User: The target is an HPt domain-containing protein from Marinomonas.

Target sequence: MFEVKVFDNTDYESRLACNHDLMVLVAGEFIKEASGLLETLKAYMTNQDWQNVALVVHRLKGAGLEVSGHRFCRLIDEVEVLVERHKIDALPKHLTVLLDEFETLVLALNQEILR

Starting nanobody: EVQLVESGGGLVQPGGSLRLSCAASGRTFSWYSMAWFRQAPGQEREFVAGISPSGRITLYADSVRGRFTNSRDNSKNTLYLQMNSLRAEDTAVYYCAATLALGIDSLYLPSGYEYWGQGTLVTVSS

The predicted pose of the binder on its target:
């Protein structure tokens, strides 16, 4: 299966009981929460605070699952492995990729949910 | 730790065009939200345009929407502002600014930015 979507709208709709107002609310809260977490993640990486990097990455995954942002969550899984294995030299590049995917997810939510 | 240098300002007639550039130092340029602000004499620094780290989400002040285009080239660590259909009221010193923040509300305010360039003067006059 090669159809990996930015977010799984079917899963998202099903989990929220086809309630569009709730889907809008949850998407808006995700954008706010994930934006703050990504800002915090950048600061922790700059300060080499790897324990807090791991905590923030874990919270980001939870946020991504709330909007069924499975592509975003897959990239978060990769970052979690790098932190766990102390592969810190690779983290800045992966954060750049994660930020790009976050922007893609925000655009998809704006286009399909928040219009 | 990020240094920003603007260029491309100058004198131009109303209706003309200019392209501003902002060169950035550092290998984490792609992590930063960026913006252009401007300040006319006797006025407060005013938001002009903002752009996300990847360049795909852009924000514009109502006064410049449709006339200005904000873009970035992360491979060259450079931010751009294409200014078309310039008016006398666009006369100002233009600043580029950078922040790690992603929240839209803070991106409109000068206080939301940690790093600033020295500015480049744009004069629109007959």

Expert: All structures and binding outcomes here are computed predictions, not laboratory measurements.

User: What does the swap A101G in the nanobody do?

Expert: A101, in CDR3, only grazes the target's E39. The swap is computed to be neutral, so the starting design remains the reference. Glycine grazes E39 too, suggesting that the methyl group contributes little.

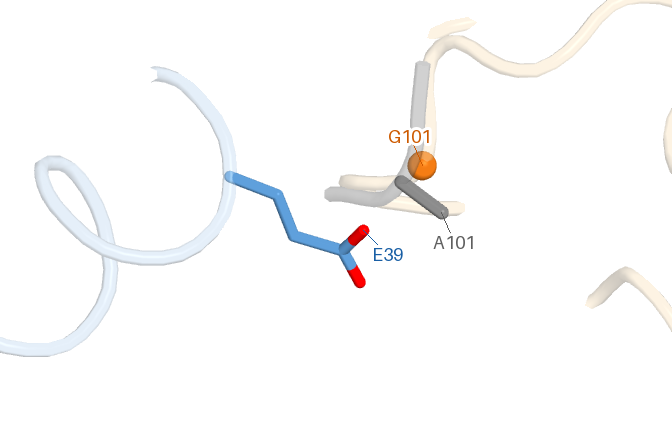
A101G beside target E39, with the old side chain gray, the new one orange and target residues blue. The close-ups each come from a single predicted structure, whose polar contacts are dashed; some don't hold up in repeat predictions, and the text doesn't count them.

User: What about P53R?

Expert: P53, in CDR2, lightly touches the target's K42 and E103. Arginine is predicted to weaken binding and is dropped. No reliable pose emerges; perhaps the loop needs proline's compact, rigid ring.

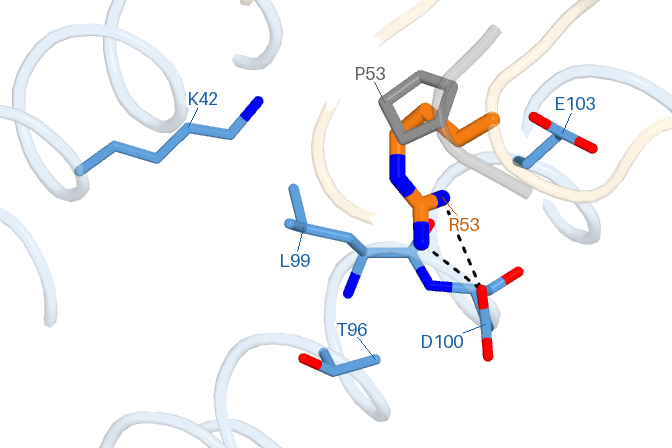
P53R with target K42, T96, L99, D100 and E103.

User: And its neighbor, with S52N?

Expert: S52 hydrogen-bonds to the target's E103. This candidate is disfavored by the calculation, so serine stays. Its placement is uncertain, but the longer amide may not fit where a short hydroxyl meets the glutamate.

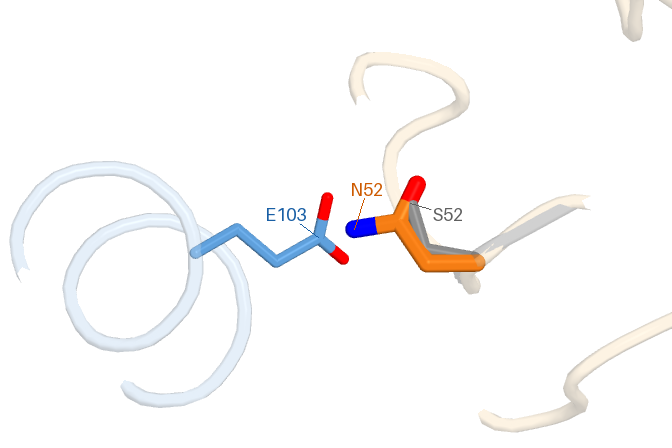
S52N laid onto the reference pose, beside target E103.

User: How does L100F fare?

Expert: L100, in CDR3, rests against the target's K42 and hydrogen-bonds to it through the backbone. Phenylalanine is expected to enhance affinity, and this candidate becomes the reference. Both contacts persist, and the binder's W31 gains a hydrogen bond to the backbone of target P92. The flat ring may cover the hydrocarbon stretch of lysine better than leucine does.

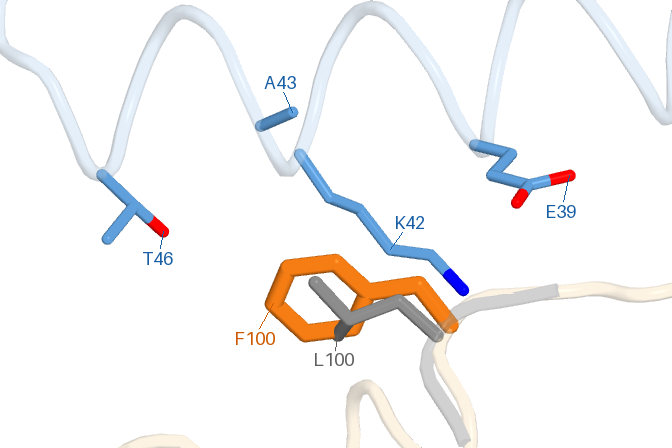
L100F with target E39, K42, A43 and T46.

User: What happens with G103L?

Expert: G103, also in CDR3, just brushes the target's S35. The swap is computed to be favorable and joins L100F in the reference. Leucine packs against S35, so it plausibly buries more of the helix surface, though replacing glycine could also steady the loop.

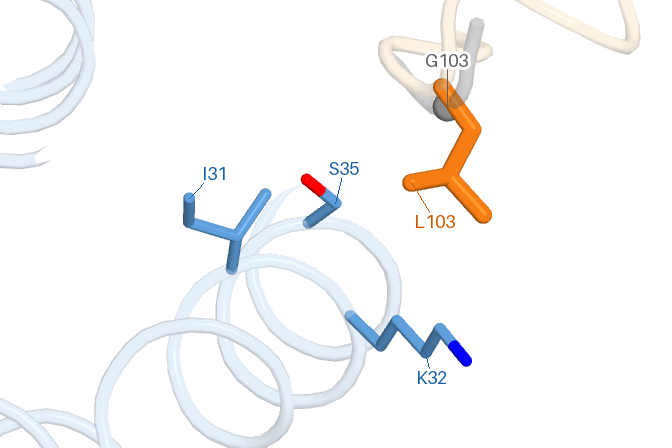
G103L with target I31, K32 and S35.

User: And S30K, in CDR1?

Expert: S30 forms a hydrogen bond with the target's T96. Lysine is predicted to weaken binding greatly and is discarded. The complex cannot be modelled reliably, so a poor fit for a long, positive side chain is only a guess.

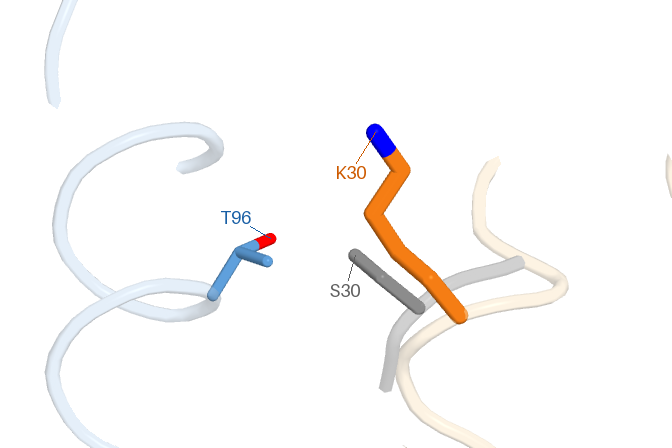
S30K beside target T96.

User: What about S30D instead?

Expert: This replaces the same serine bonded to target T96. Affinity is expected to stay about level, and the reference keeps serine. Aspartate retains the bond and packs against T96, while the binder's L103 loses its packing with target S35. A short hydrogen-bonding residue seems sufficient here.

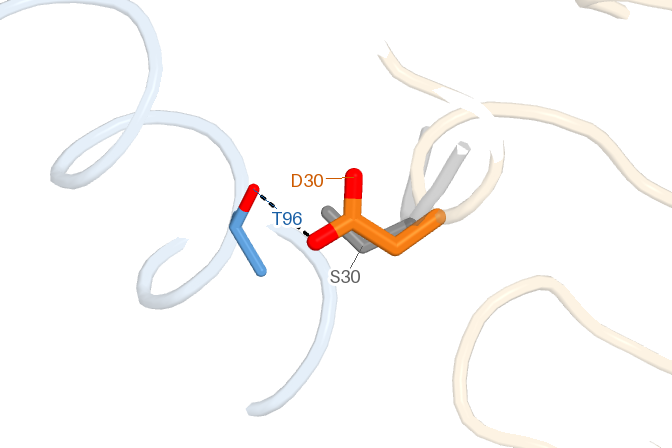
S30D beside target T96.

User: What does R27H do?

Expert: R27, in CDR1, has no lasting contact with the target. The calculation shows no real preference, so arginine stays. Histidine makes no lasting contact either, which probably explains the indifference.

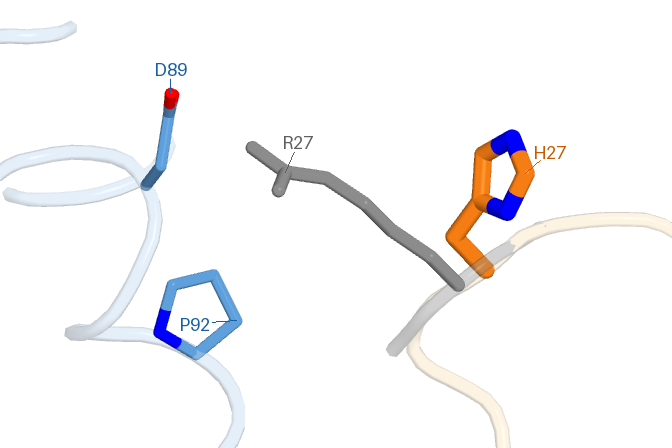
R27H with target D89 and P92.

User: How about R56D?

Expert: R56, in CDR2, forms a salt bridge with the target's D100 and hydrogen-bonds to that residue's backbone and to target T104. Aspartate is computed to be highly unfavorable and is not kept. There is no dependable pose, but reversing the charge likely replaces attraction with repulsion near the target's acidic D100 and E103.

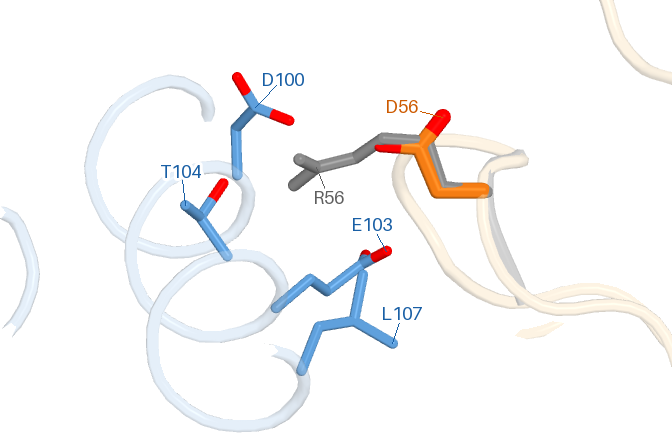
R56D laid onto the reference pose, with target D100, E103, T104 and L107.

User: And W31V?

Expert: W31, in CDR1, nestles among the target's K42, M45, P92, L95 and L99. It also hydrogen-bonds to T96, to the P92 backbone and, through its own backbone, to K42. Valine is strongly disfavored by the calculation, so tryptophan stays. The candidate finds no convincing position, presumably because valine can neither fill that hydrophobic site nor offer a side-chain hydrogen bond.

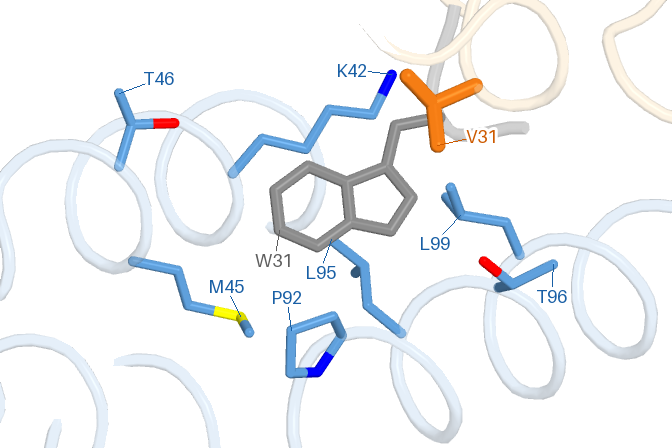
W31V with target K42, M45, P92, L95, T96 and L99.

User: What comes of A101V?

Expert: The binder's A101 still only skims target E39. Valine is expected to reduce affinity, leaving the reference as it is. It touches E39 just as lightly, so the contacts do not explain the result; branching near the backbone may strain the loop.

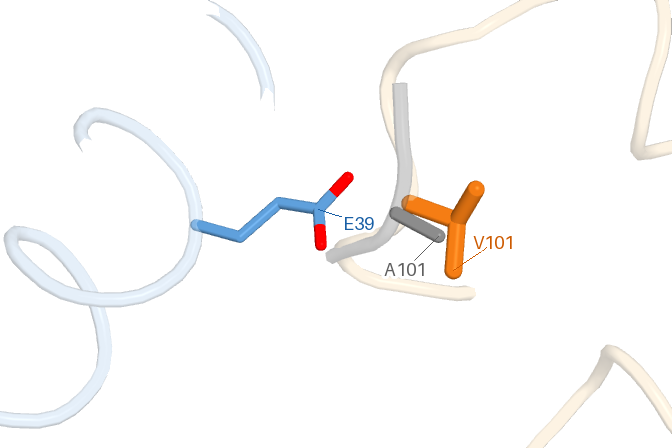
A101V beside target E39.

User: What about R56K?

Expert: R56 holds its salt bridge to target D100, plus hydrogen bonds to that residue's backbone and target T104. Lysine is predicted to strengthen binding, making the reference L100F+G103L+R56K. It keeps the salt bridge and trades those hydrogen bonds for packing against the target's E103 and L107, while the binder's S54 settles against target D100. The positive charge seems to matter more than arginine's extra bonds.

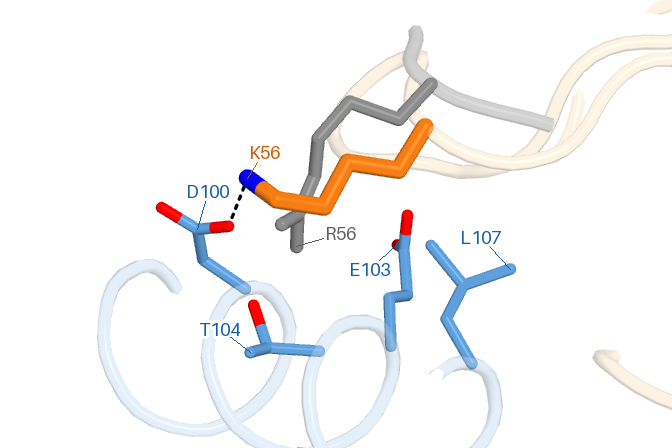
R56K with target D100, E103, T104 and L107.

User: How does F100D compare?

Expert: The binder's F100 lies against target K42 and bonds to it through the backbone. This swap is computed to be unfavorable, so phenylalanine remains. Aspartate keeps the backbone bond and replaces the packing with a salt bridge to K42. Elsewhere, the binder's W31 and K56 lose packing with target M45 and L107, respectively. An exposed charge pair apparently cannot make up for the lost nonpolar contact.

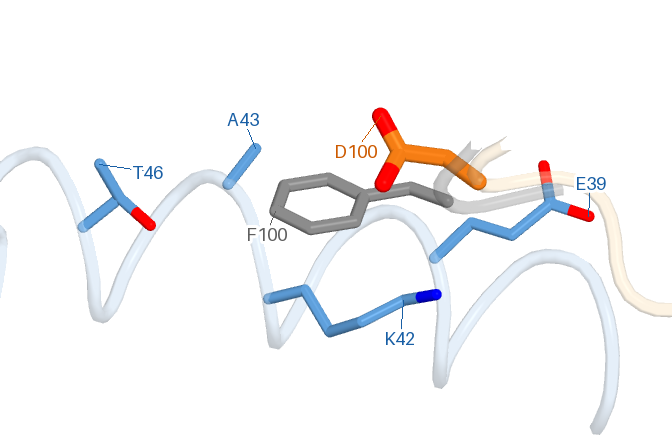
F100D with target E39, K42, A43 and T46.

User: And K56F?

Expert: K56 pairs with the target's D100 and leans on its E103 and L107. Phenylalanine is expected to reduce affinity sharply, and lysine is retained. No trustworthy pose results. Together with the aspartate candidate, this suggests that the position needs a positive charge, which hydrophobic bulk cannot replace.

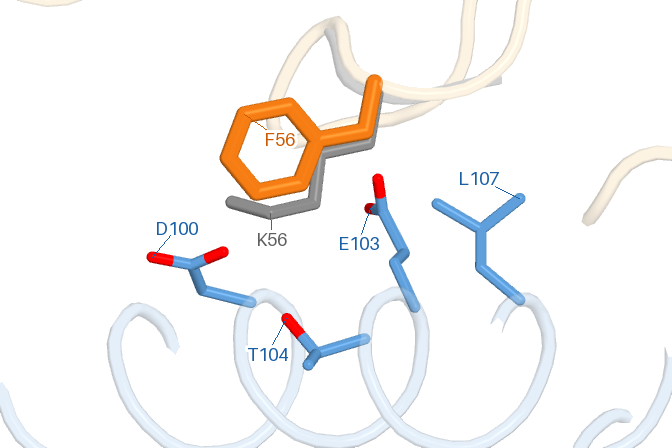
K56F laid onto the reference pose, with target D100, E103, T104 and L107.

User: What does I104V do?

Expert: I104, in CDR3, makes no persistent contact with the target. Valine is favored by the calculation and enters the reference. It makes no persistent contact either, and the binder's L103 stops packing against target S35. The contacts do not account for the gain, which might come from a change in loop shape.

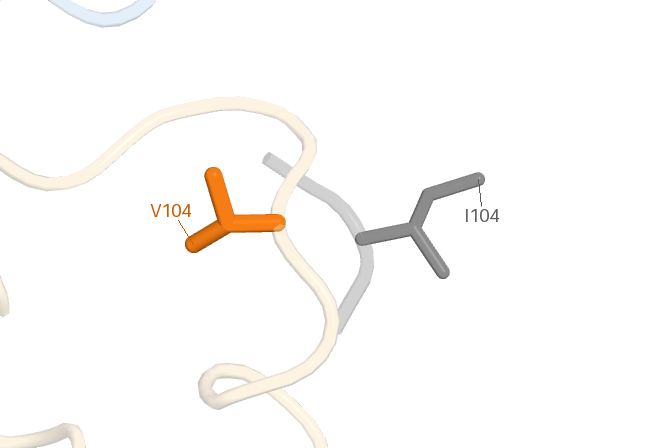
I104V, with no target residue close enough to be drawn.

User: How about P53V?

Expert: P53 makes glancing contact with the target's K42, L99 and E103. The swap is predicted to weaken binding, so proline stays. Valine adds a backbone hydrogen bond to E103, and the binder's R27 reaches target T46, but the binder's S52 and K56 both lose packing with E103. As with arginine, removing proline may disturb the shape of CDR2.

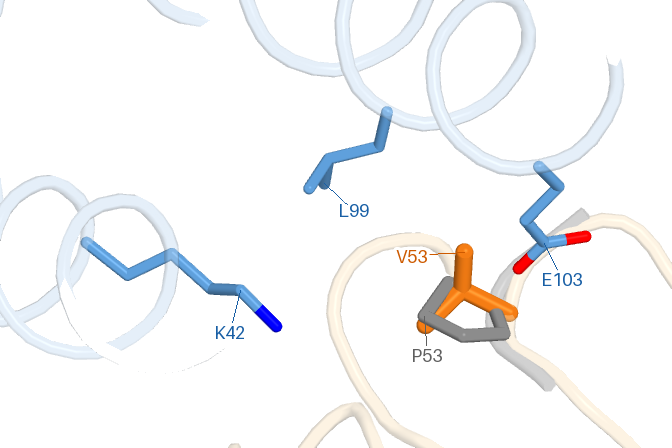
P53V with target K42, L99 and E103.

User: And S52D?

Expert: S52 both hydrogen-bonds to and sits against the target's E103. Aspartate is computed to be very unfavorable and is set aside. The pose is unresolved, but aspartate probably shares asparagine's awkward fit and adds repulsion from the glutamate.

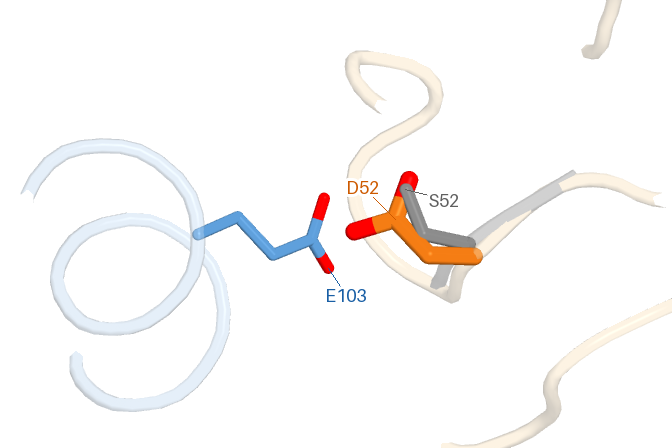
S52D laid onto the reference pose, beside target E103.

User: What happens with A101I?

Expert: A101 has only its faint contact with target E39. Isoleucine is heavily disfavored by the calculation, so alanine is kept. It packs against the target's L38 and E39, while the binder's K56 loses packing with target L107. Given the trend through glycine, valine and isoleucine, branched bulk here may shift the binder out of place.

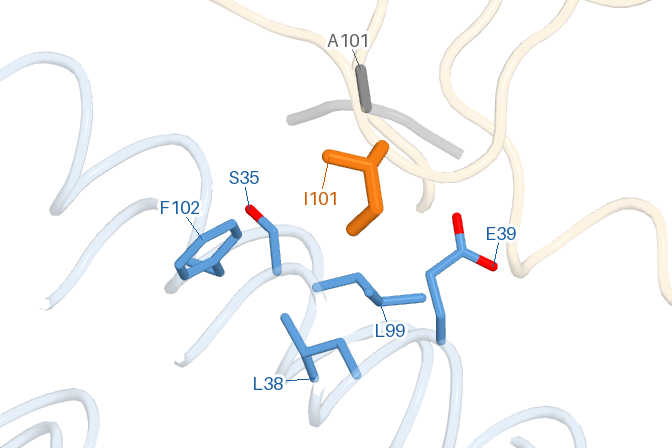
A101I, with the reference binder laid onto the new pose, near target S35, L38, E39, L99 and F102.

User: Which design comes out best, and what does this target want from a binder?

Expert: The best carries R56K+L100F+G103L+I104V. It is predicted to bind far better than the start, with a confidently modelled interface.

Final sequence: EVQLVESGGGLVQPGGSLRLSCAASGRTFSWYSMAWFRQAPGQEREFVAGISPSGKITLYADSVRGRFTNSRDNSKNTLYLQMNSLRAEDTAVYYCAATFALLVDSLYLPSGYEYWGQGTLVTVSS

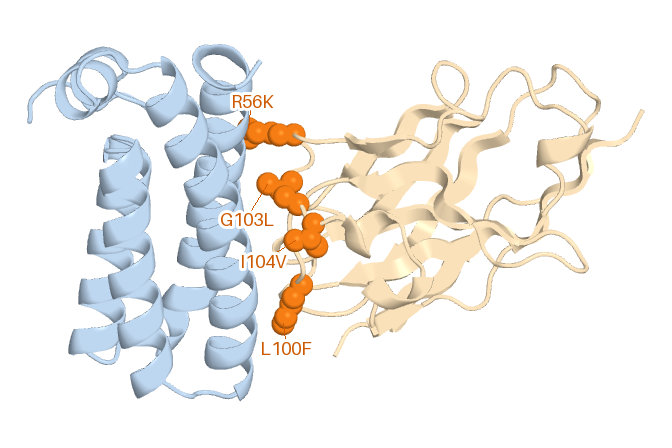
The whole final complex, with the target pale blue, the binder pale orange and side chains that differ from the start as orange spheres.

The predictions favor tryptophan at binder position 31, filling the site around the target's M45, P92, L95 and L99, and phenylalanine at binder position 100, against target K42 and A43. Two binder leucines extend the nonpolar contact in the final model: L102 on target S35, L38 and F102, and L103 on target F102 and V106.

Facing the target's acidic D100 and E103, they favor a positive residue at binder position 56, preferably lysine. The binder's S52 and S54 hydrogen-bond to target E103, and its I57 covers target E103 and L107. Elsewhere in the binder, they favor a short polar residue at 30, proline at 53, alanine or glycine at 101, and valine over isoleucine at 104.

The binder changes they advise against are shrinking W31, removing the positive charge at 56, replacing S52 or P53, and placing lysine at 30, aspartate at 100 or branched bulk at 101, even where the swap creates a new contact.